A tryptophan lay on one of the target's helices, a turn away from a phenylalanine, at one end of a helical surface that mixed greasy patches with charged side chains. The target was a sequence from the 6-phospho-beta-glucosidase of Limosilactobacillus oris, possibly a single domain of it. All the structures and binding outcomes you will meet here were computed, and none was measured.

The target sequence: MTNSVSEWQIKFTDVTSQLVDELLASAKQCDTYGEATSFIKKLSSKAYGTADDGKALATMKLNDAICECALHELYKEERSLPIRRDDDAEVRDS

The starting design, a minibinder of 92 residues: SEFEELEDVDELSLEELQPLMQEMAQEIYEQYSEGSSEEDEEEFWKSVNKLIDLYARFLRKMRKNGQPLQPALAGLAPILQIVFQADKKKSQ

Backbone model:
């Protein structure tokens, strides 16, 4: 019982990580983190009232959850960037 | 009935939400695997939607607290498994 569930959970954890990584990689083709953020948010419509049935609604919510995970990673990456200094801009001339 | 009355979800901590989502996912998976009627299928999707709503609140708390992604990925896996299994059965 628990072992079968564990095997499926391991497989879907791998697939989930791959989906988030692929979404993040696509978003980072943008020039700025702001643009990357907007890219991911456009994929997350949250227009749940347009869903035709319970399956469609769940699919939309799952898509939004994957987008939230990618946004979380993008936000953390942006927060980890070093503070930019004027010295960096002038050092390239030296 | 118990799943219909998750009014106090916002009061649950991250440590309380994670096992609740796992337990709900396991119950939904077992229920669906037993071969449900069309009426059971409607109830199944209501339960799946409630689980996904719970997960969305979990993600918001994770993000607000700056928590690592790893627990969020663990929470998505059983939900994707449930949706994938239901979609495969319907394609039959």
């Amino acid at each position: 019982m628990t072992n079968s569930v564990s095997e499926w959970q391991i497989k879907f954890t791998d697939v989930t990580s791959q989906l988030v990584d692929e979404l993040l990689a696509s978003a980072k083709q943008c020039d700025t983190y702001g643009e990357a953020t907007s890219f991911i948010k456009k994929l997350s419509s949250k227009a749940y009232g347009t869903a035709d049935d319970g399956k469609a609604l769940a699919t939309m919510k799952l898509n939004d959850a994957i987008c939230e995970c990618a946004l979380h990673e993008l936000y953390k990456e942006e927060r980890s960037l070093p503070i930019r200094r004027d010295d960096d801009a002038e050092v390239r001339d030296s | 009935s118990e799943f219909e009355e998750l009014e106090d979800v916002d009061e649950l901590s991250l440590e309380e939400l994670q096992p609740l989502m796992q337990e709900m996912a396991q119950e939904i998976y077992e229920q669906y695997s037993e071969g449900s009627s069309e009426e059971d299928e409607e109830e199944f999707w209501k339960s799946v939607n409630k689980l996904i709503d719970l997960y969305a609140r979990f993600l918001r708390k994770m993000r607000k607290n700056g928590q690592p992604l790893q627990p969020a990925l663990a929470g998505l896996a059983p939900i994707l498994q449930i949706v994938f299994q239901a979609d495969k059965k319907k394609s039959q």

The binder met the target mainly through its second and third helices and the loop between them. In each round, a script made replacements in the working design, meaning the best so far, and the variant was compared with it.

We begin with I52→M, in the binder's second helix, where isoleucine rested against the target's A58, K61 and L62. The predicted outcome was a wash, and the starting design stayed. Methionine kept the target's K61 and L62 but let go of A58, and the binder's L80 lost the target's T16. A flexible hydrophobic chain apparently stood in adequately for a branched one.

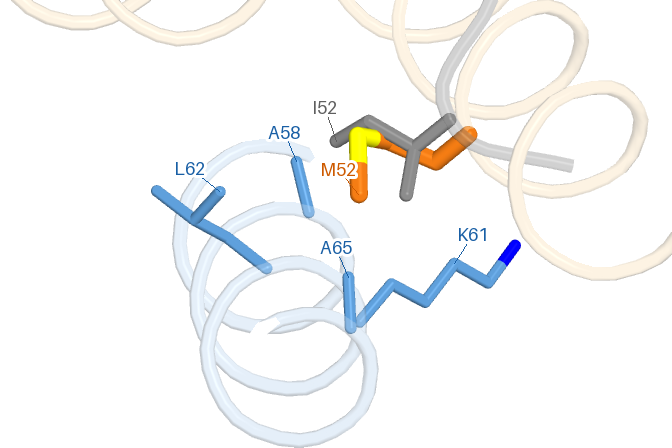
I52→M beside the target's A58, K61, L62 and A65, with the old side chain gray, the new one orange and target residues blue. Throughout, dashed lines are the polar contacts of just the one model drawn; a bond that most other predictions lack is treated as absent in the text.

Round two tried L80→E in the third helix, where leucine touched the target's T16 and L62. The modelled grip was far looser, and the variant could not be placed with confidence. Burying a carboxylate among nonpolar groups means stripping away its water, which probably cost too much.

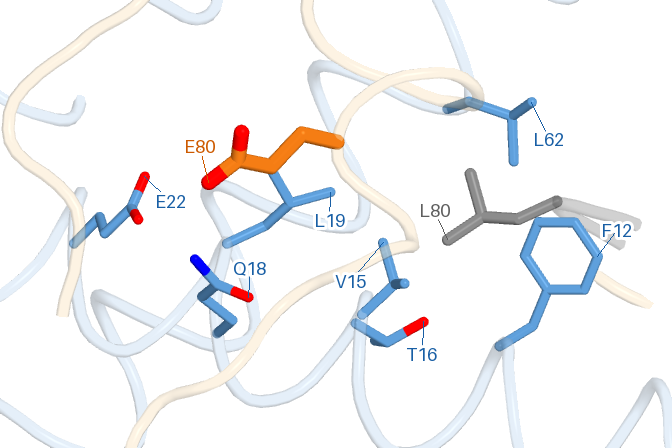
L80→E laid onto the earlier pose, with the target's F12, T16, L19 and L62.

A77→P, in the same helix, replaced an alanine nestled against the target's F12 and T13. The prediction marked it as affinity-reducing, and no reliable pose emerged. Proline lacks the backbone hydrogen that a helix uses for bonding, so it may have distorted this closely fitted stretch.

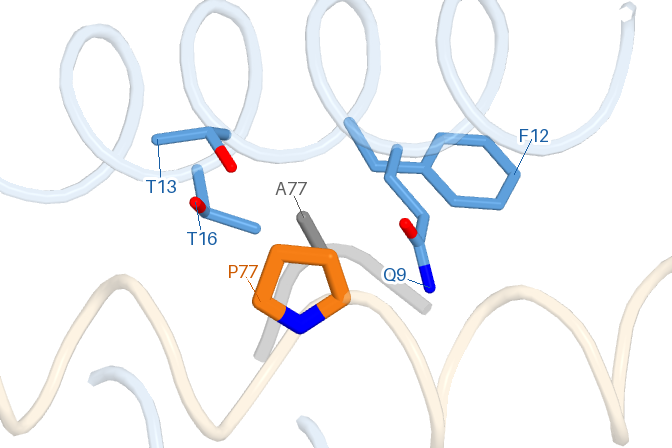
A77→P with the target's Q9, F12, T13 and T16.

Next came P68→V, in the loop, where proline only grazed the target's H72 and K76. Engagement was predicted to be preserved, and the working design stood. Valine brushed the target's E73 and K76. The binder's R63 and L73 picked up the target's H72 and V20, respectively, while its Q81 lost the target's W8. This loop position seemed too peripheral to matter much.

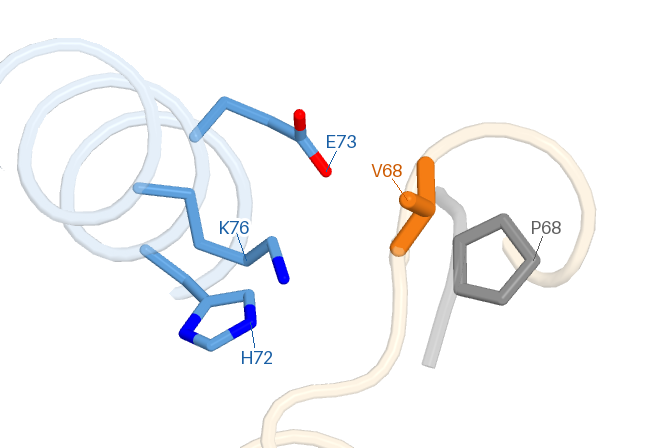
P68→V near the target's H72, E73 and K76.

Round five combined I52→E/Y55→H/A77→S. The isoleucine had lain against the target's A58, K61 and L62, the tyrosine against its A65, and the alanine against its F12 and T13. The computed result was a large loss, with no trustworthy pose. Each replacement made a packing position more polar, a plausible cause, though the blame could not be divided among them.

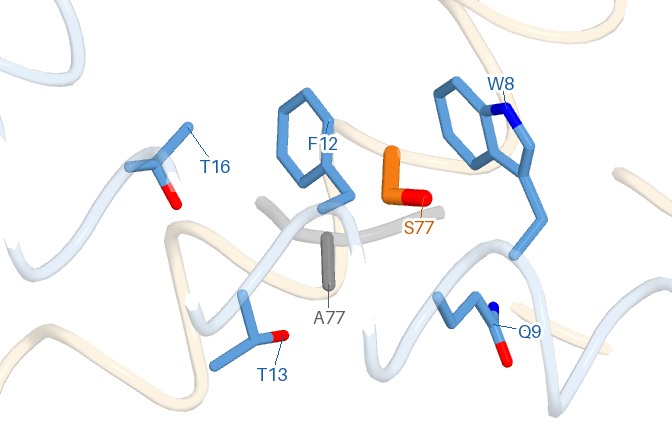
A77→S, from the combined variant, with the target's W8, Q9, F12, T13 and T16.

D53→G concerned a second-helix aspartate that formed a salt bridge with the target's K61. The variant's predicted hold was looser. Glycine made no lasting contact, and elsewhere the binder's R63 gained the target's H72 while its L80 lost the target's T16. Removing the charge pair probably hurt, and glycine's flexibility may also have weakened the helix.

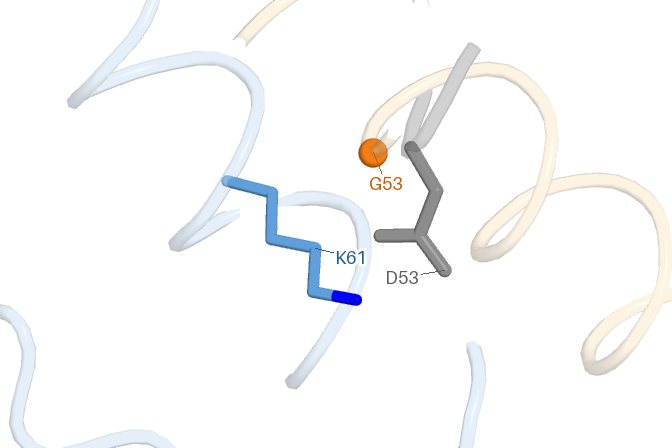
D53→G opposite the target's K61.

Y55→R addressed the tyrosine that covered the target's A65. It was computed to be strongly affinity-reducing, and the binder's position became uncertain. An exposed alanine offers a small nonpolar surface, which a broad ring presumably covered better than a flexible, charged chain could.

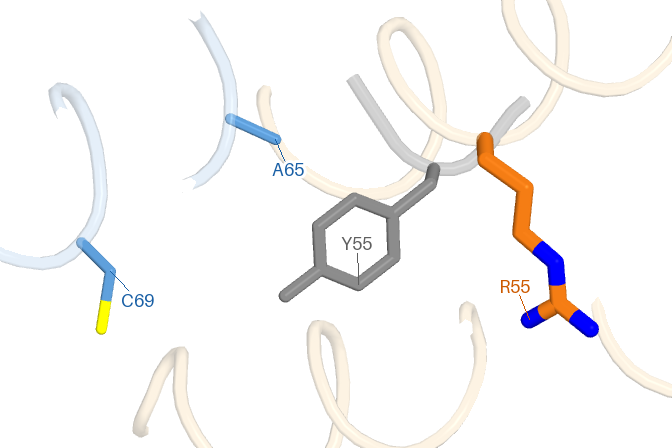
Y55→R with the target's A65 and C69.

Round eight brought E30→W/L73→M/A74→V. The glutamate, in the first helix, had no regular target contact. In the third helix, the leucine met the target's T16 and S17, and the alanine skimmed its T13. Engagement was predicted to be impaired. Tryptophan found no partner, valine still only skimmed the target's T13, and methionine added its V20 and C69. The binder's R63 also reached the target's H72. These contacts did not explain the loss, and no single replacement could be blamed.

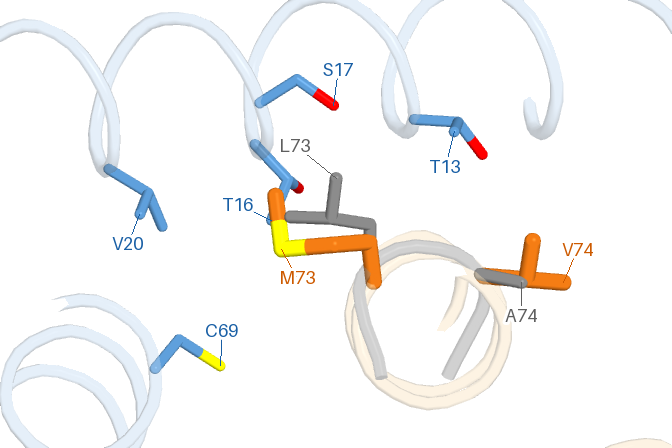
L73→M and A74→V with the target's T13, T16, S17, V20 and C69.

Then came N49→E, in the second helix. Asparagine hydrogen-bonded to the backbone of the target's G54 and A58 and to its K61, while leaning on its L57 and A58. The predicted outcome was a heavy loss, without a dependable pose. Glutamate might look like a partner for lysine, but it is longer and cannot donate hydrogen bonds, so it likely failed to reproduce that close arrangement.

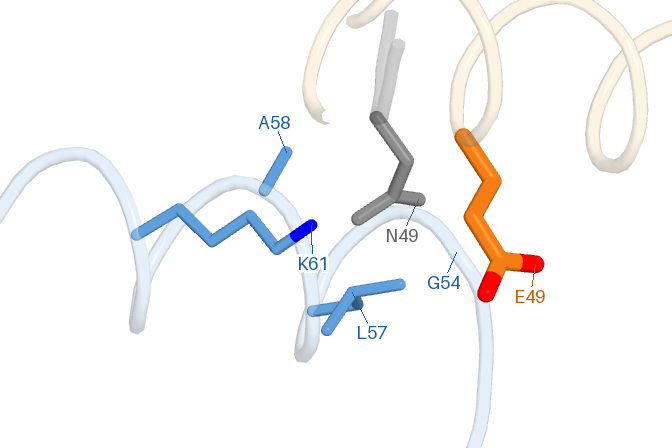
N49→E with the target's G54, L57, A58 and K61.

Q81→A shortened a third-helix glutamine that lay against the target's aromatic pair, W8 and F12. The modelled grip was tighter, and this became the working design. Alanine made only glancing contact with the rings. The binder's Q18 gained a hydrogen bond to the target's Q9 and its R63 met the target's H72, while its L80 lost the target's T16. Perhaps a long polar side chain had been an awkward neighbour for the aromatics.

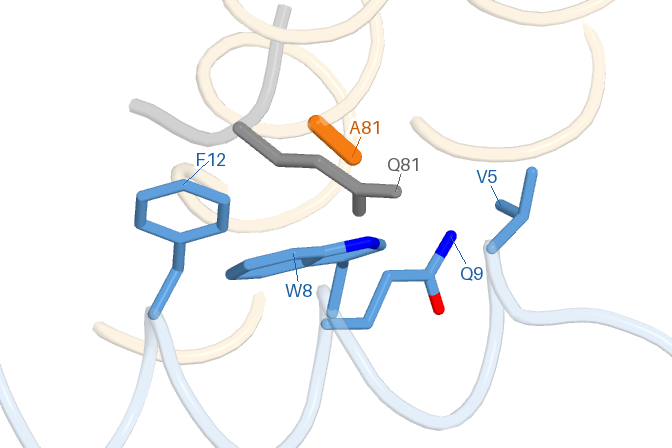
Q81→A with the target's V5, W8, Q9 and F12.

One helical turn along, F84→V replaced a phenylalanine that now also packed against the target's W8 and F12. The prediction classed it as affinity-reducing. Valine made no sustained contact. The binder's Q70 gained the target's S17 and V20, and its L76 the target's F12, but its L59 left the target's A65 and C69, and the new bond to Q9 disappeared. Valine was probably too short to substitute for ring-against-ring packing.

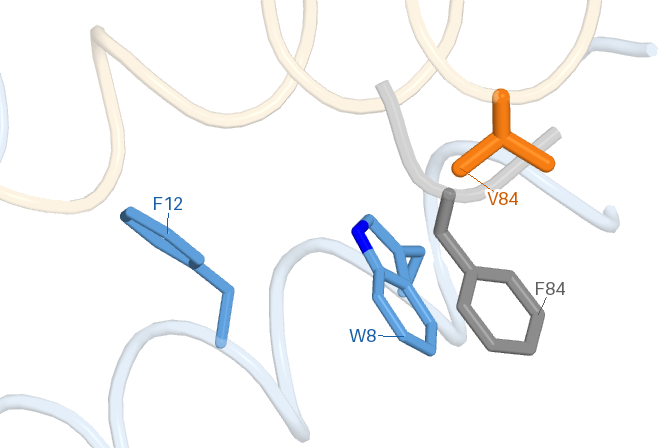
F84→V with the target's W8 and F12.

Back in the loop, L69→H altered a leucine resting on the target's C69 and H72. Engagement was expected to suffer. Yet histidine retained those neighbours and added packing and a backbone hydrogen bond with the target's E73. The contacts gave no clear explanation, although a polar ring may have suited the spot less well than leucine.

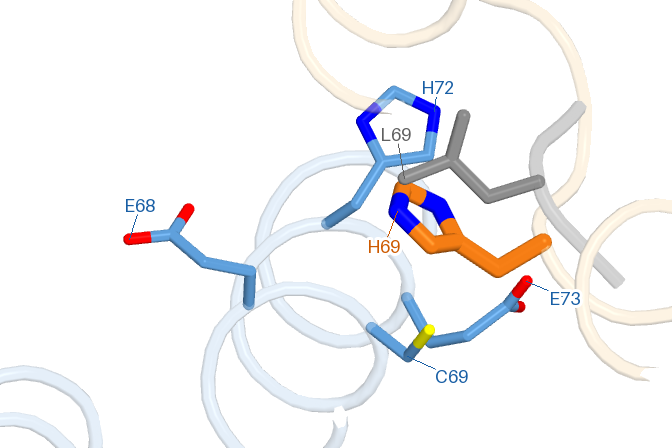
L69→H with the target's E68, C69, H72 and E73.

Round thirteen tried L76→E, at a third-helix leucine in light contact with the target's T16, L62, A65 and I66. The computed outcome was a large loss. The pose shifted, leaving glutamate without a stable partner. The binder's Y55 moved onto the target's F12, T16 and L62, while the binder's N49, I52 and L59 lost the target's K61, L62 and A65, respectively. Even a lightly touching residue, it seemed, could face surroundings too greasy for a charge.

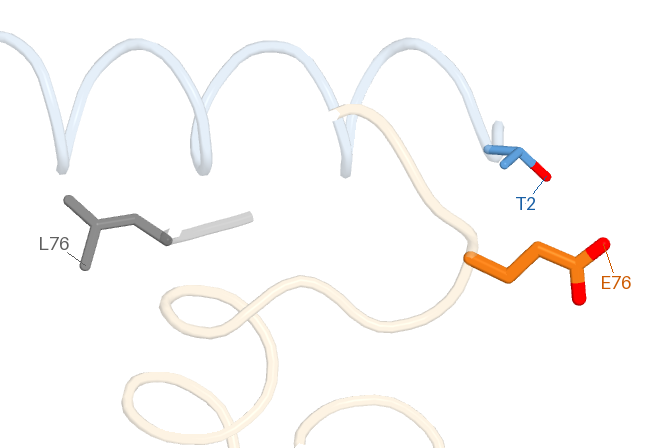
L76→E, with the old binder laid onto the new pose and the target's T2 drawn.

N49→Q returned to the asparagine bonded to the target's K61 and the backbone of its G54 and A58. The predicted grip was much looser, and no convincing pose was found. Glutamine keeps the amide but adds a carbon. Taken with the glutamate result, this suggested that length mattered here, whatever the charge.

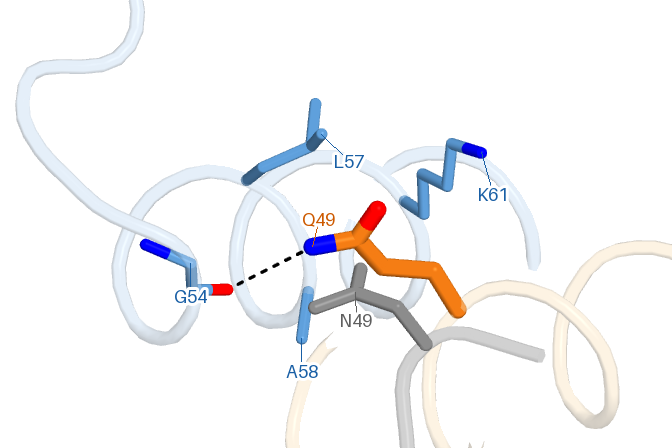
N49→Q with the target's G54, L57, A58 and K61.

A81→V revisited the alanine that just brushed the target's W8 and F12. It was predicted to be affinity-enhancing and was carried forward. Valine packed against the target's W8, Q9 and F12, and the binder's Q70 settled against the target's V20. Across glutamine, alanine and valine, the likely lesson was that this spot preferred a compact nonpolar side chain, ideally one large enough to reach the rings.

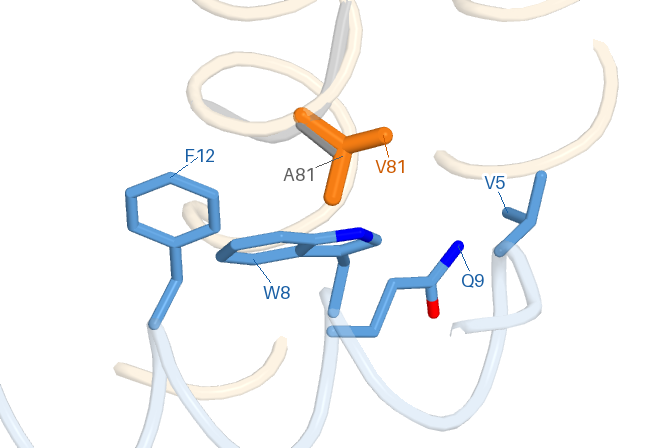
A81→V with the target's V5, W8, Q9 and F12.

Round sixteen combined Q26→E/Q70→R/A74→P. In the first helix, Q26 grazed the target's V5. Early in the third, Q70 touched the target's V20 and E73 and hydrogen-bonded to its D21, while A74 skimmed its T13. Engagement was predicted to be greatly enhanced, and all three replacements entered the working design.

Glutamate had no consistent contact. Arginine formed salt bridges with the target's D21 and E73, hydrogen-bonded to the side chain and backbone of its S17, and stayed against its V20. Proline packed on the target's T13, perhaps accommodated because it sat nearer the start of the helix than position 77. A positive charge between acidic residues was an attractive explanation, but no variant isolated its contribution.

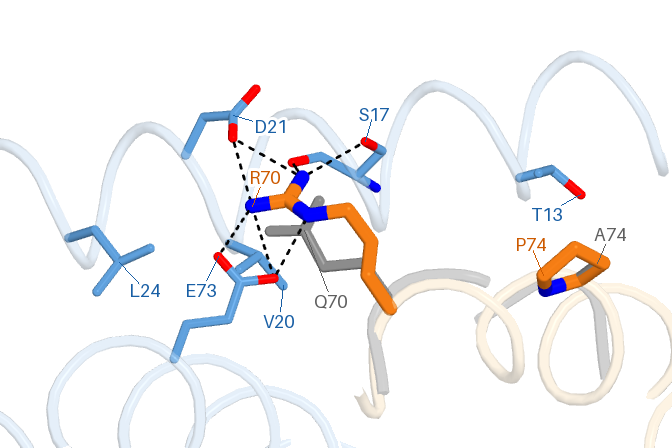
Q70→R and A74→P with the target's T13, S17, V20, D21, L24 and E73.

L59→F enlarged a second-helix leucine seated on the target's A65 and C69. The modelled result was a steep loss. Phenylalanine kept the target's A65 but traded its C69 for E68. The binder's R63 also packed on that glutamate, and the binder's L73 lost the target's S17. The rigid ring probably fitted poorly in the space that leucine had filled.

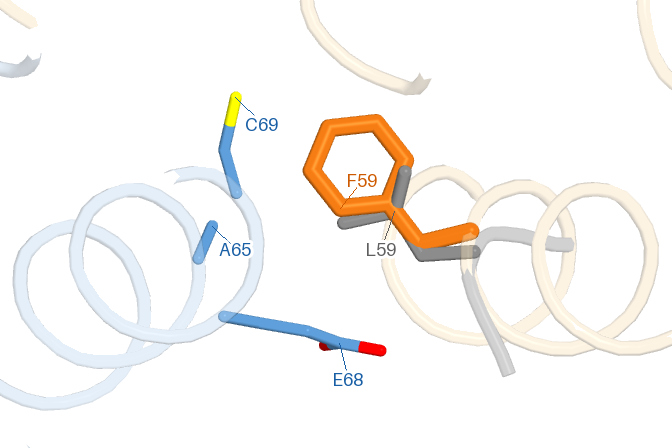
L59→F with the target's A65, E68 and C69.

W45→D/R70→Y/I79→T touched both main helices. The tryptophan had covered the target's G54, K55 and A58, the arginine had engaged its S17, V20, D21 and E73, and the isoleucine had met its L62. The predicted hold was far weaker, with no credible pose. The variant gave up a broad aromatic surface, a positive charge and a hydrophobic contact together, and any of these might have mattered.

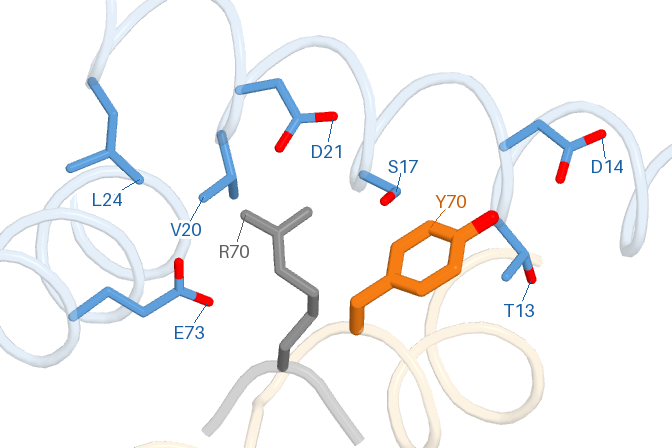
R70→Y laid onto the earlier pose, with the target's S17, V20, D21 and E73.

The best design overall was therefore the one from round sixteen, carrying Q26→E/Q70→R/A74→P/Q81→V. Its predicted binding was far better than the start's, and its interface was modelled with confidence.

Its sequence: SEFEELEDVDELSLEELQPLMQEMAEEIYEQYSEGSSEEDEEEFWKSVNKLIDLYARFLRKMRKNGQPLRPALPGLAPILVIVFQADKKKSQ

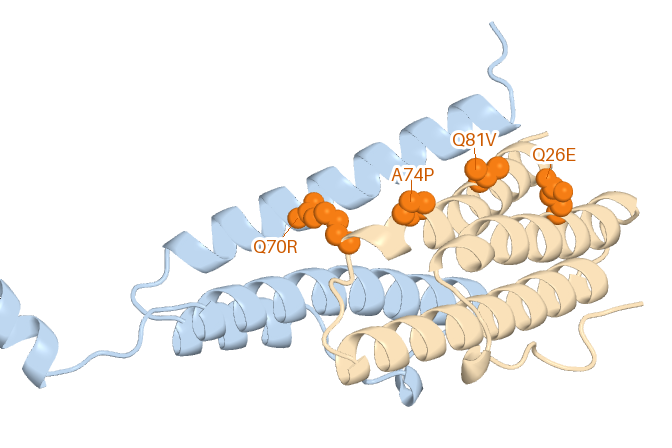
The final complex, with the target pale blue, the binder pale orange and side chains that differ from the start as orange spheres.

So what did this target want? The predictions favored a nonpolar centre with carefully fitted side chains. On the binder's third helix, that meant valine at 81 and phenylalanine at 84 against the target's W8 and F12, alanine at 77, and leucines at 76 and 80. On the second helix, it meant isoleucine or methionine at 52, tyrosine at 55 and leucine at 59, along the target's surface from A58 to C69, followed by leucine at 69 in the loop.

Around that centre, they favored precise polar partners: the binder's short N49 against the target's backbone, and its D53 paired with the target's K61. The best design also placed R70 between the target's D21 and E73, P74 on its T13 and W45 over its G54 and A58, although those positions were changed only in combinations. Untested salt bridges joined the binder's R63 and D87 to the target's E68 and K55, respectively.

The predictions argued against a charge at binder positions 55, 76 or 80, a longer side chain at 49, glycine at 53, a bulky ring at 59, histidine at 69, proline at 77 and a small residue at 84. Extra contacts alone did not reliably improve predicted binding, and side chains that matched their patch in size and polarity generally fared best.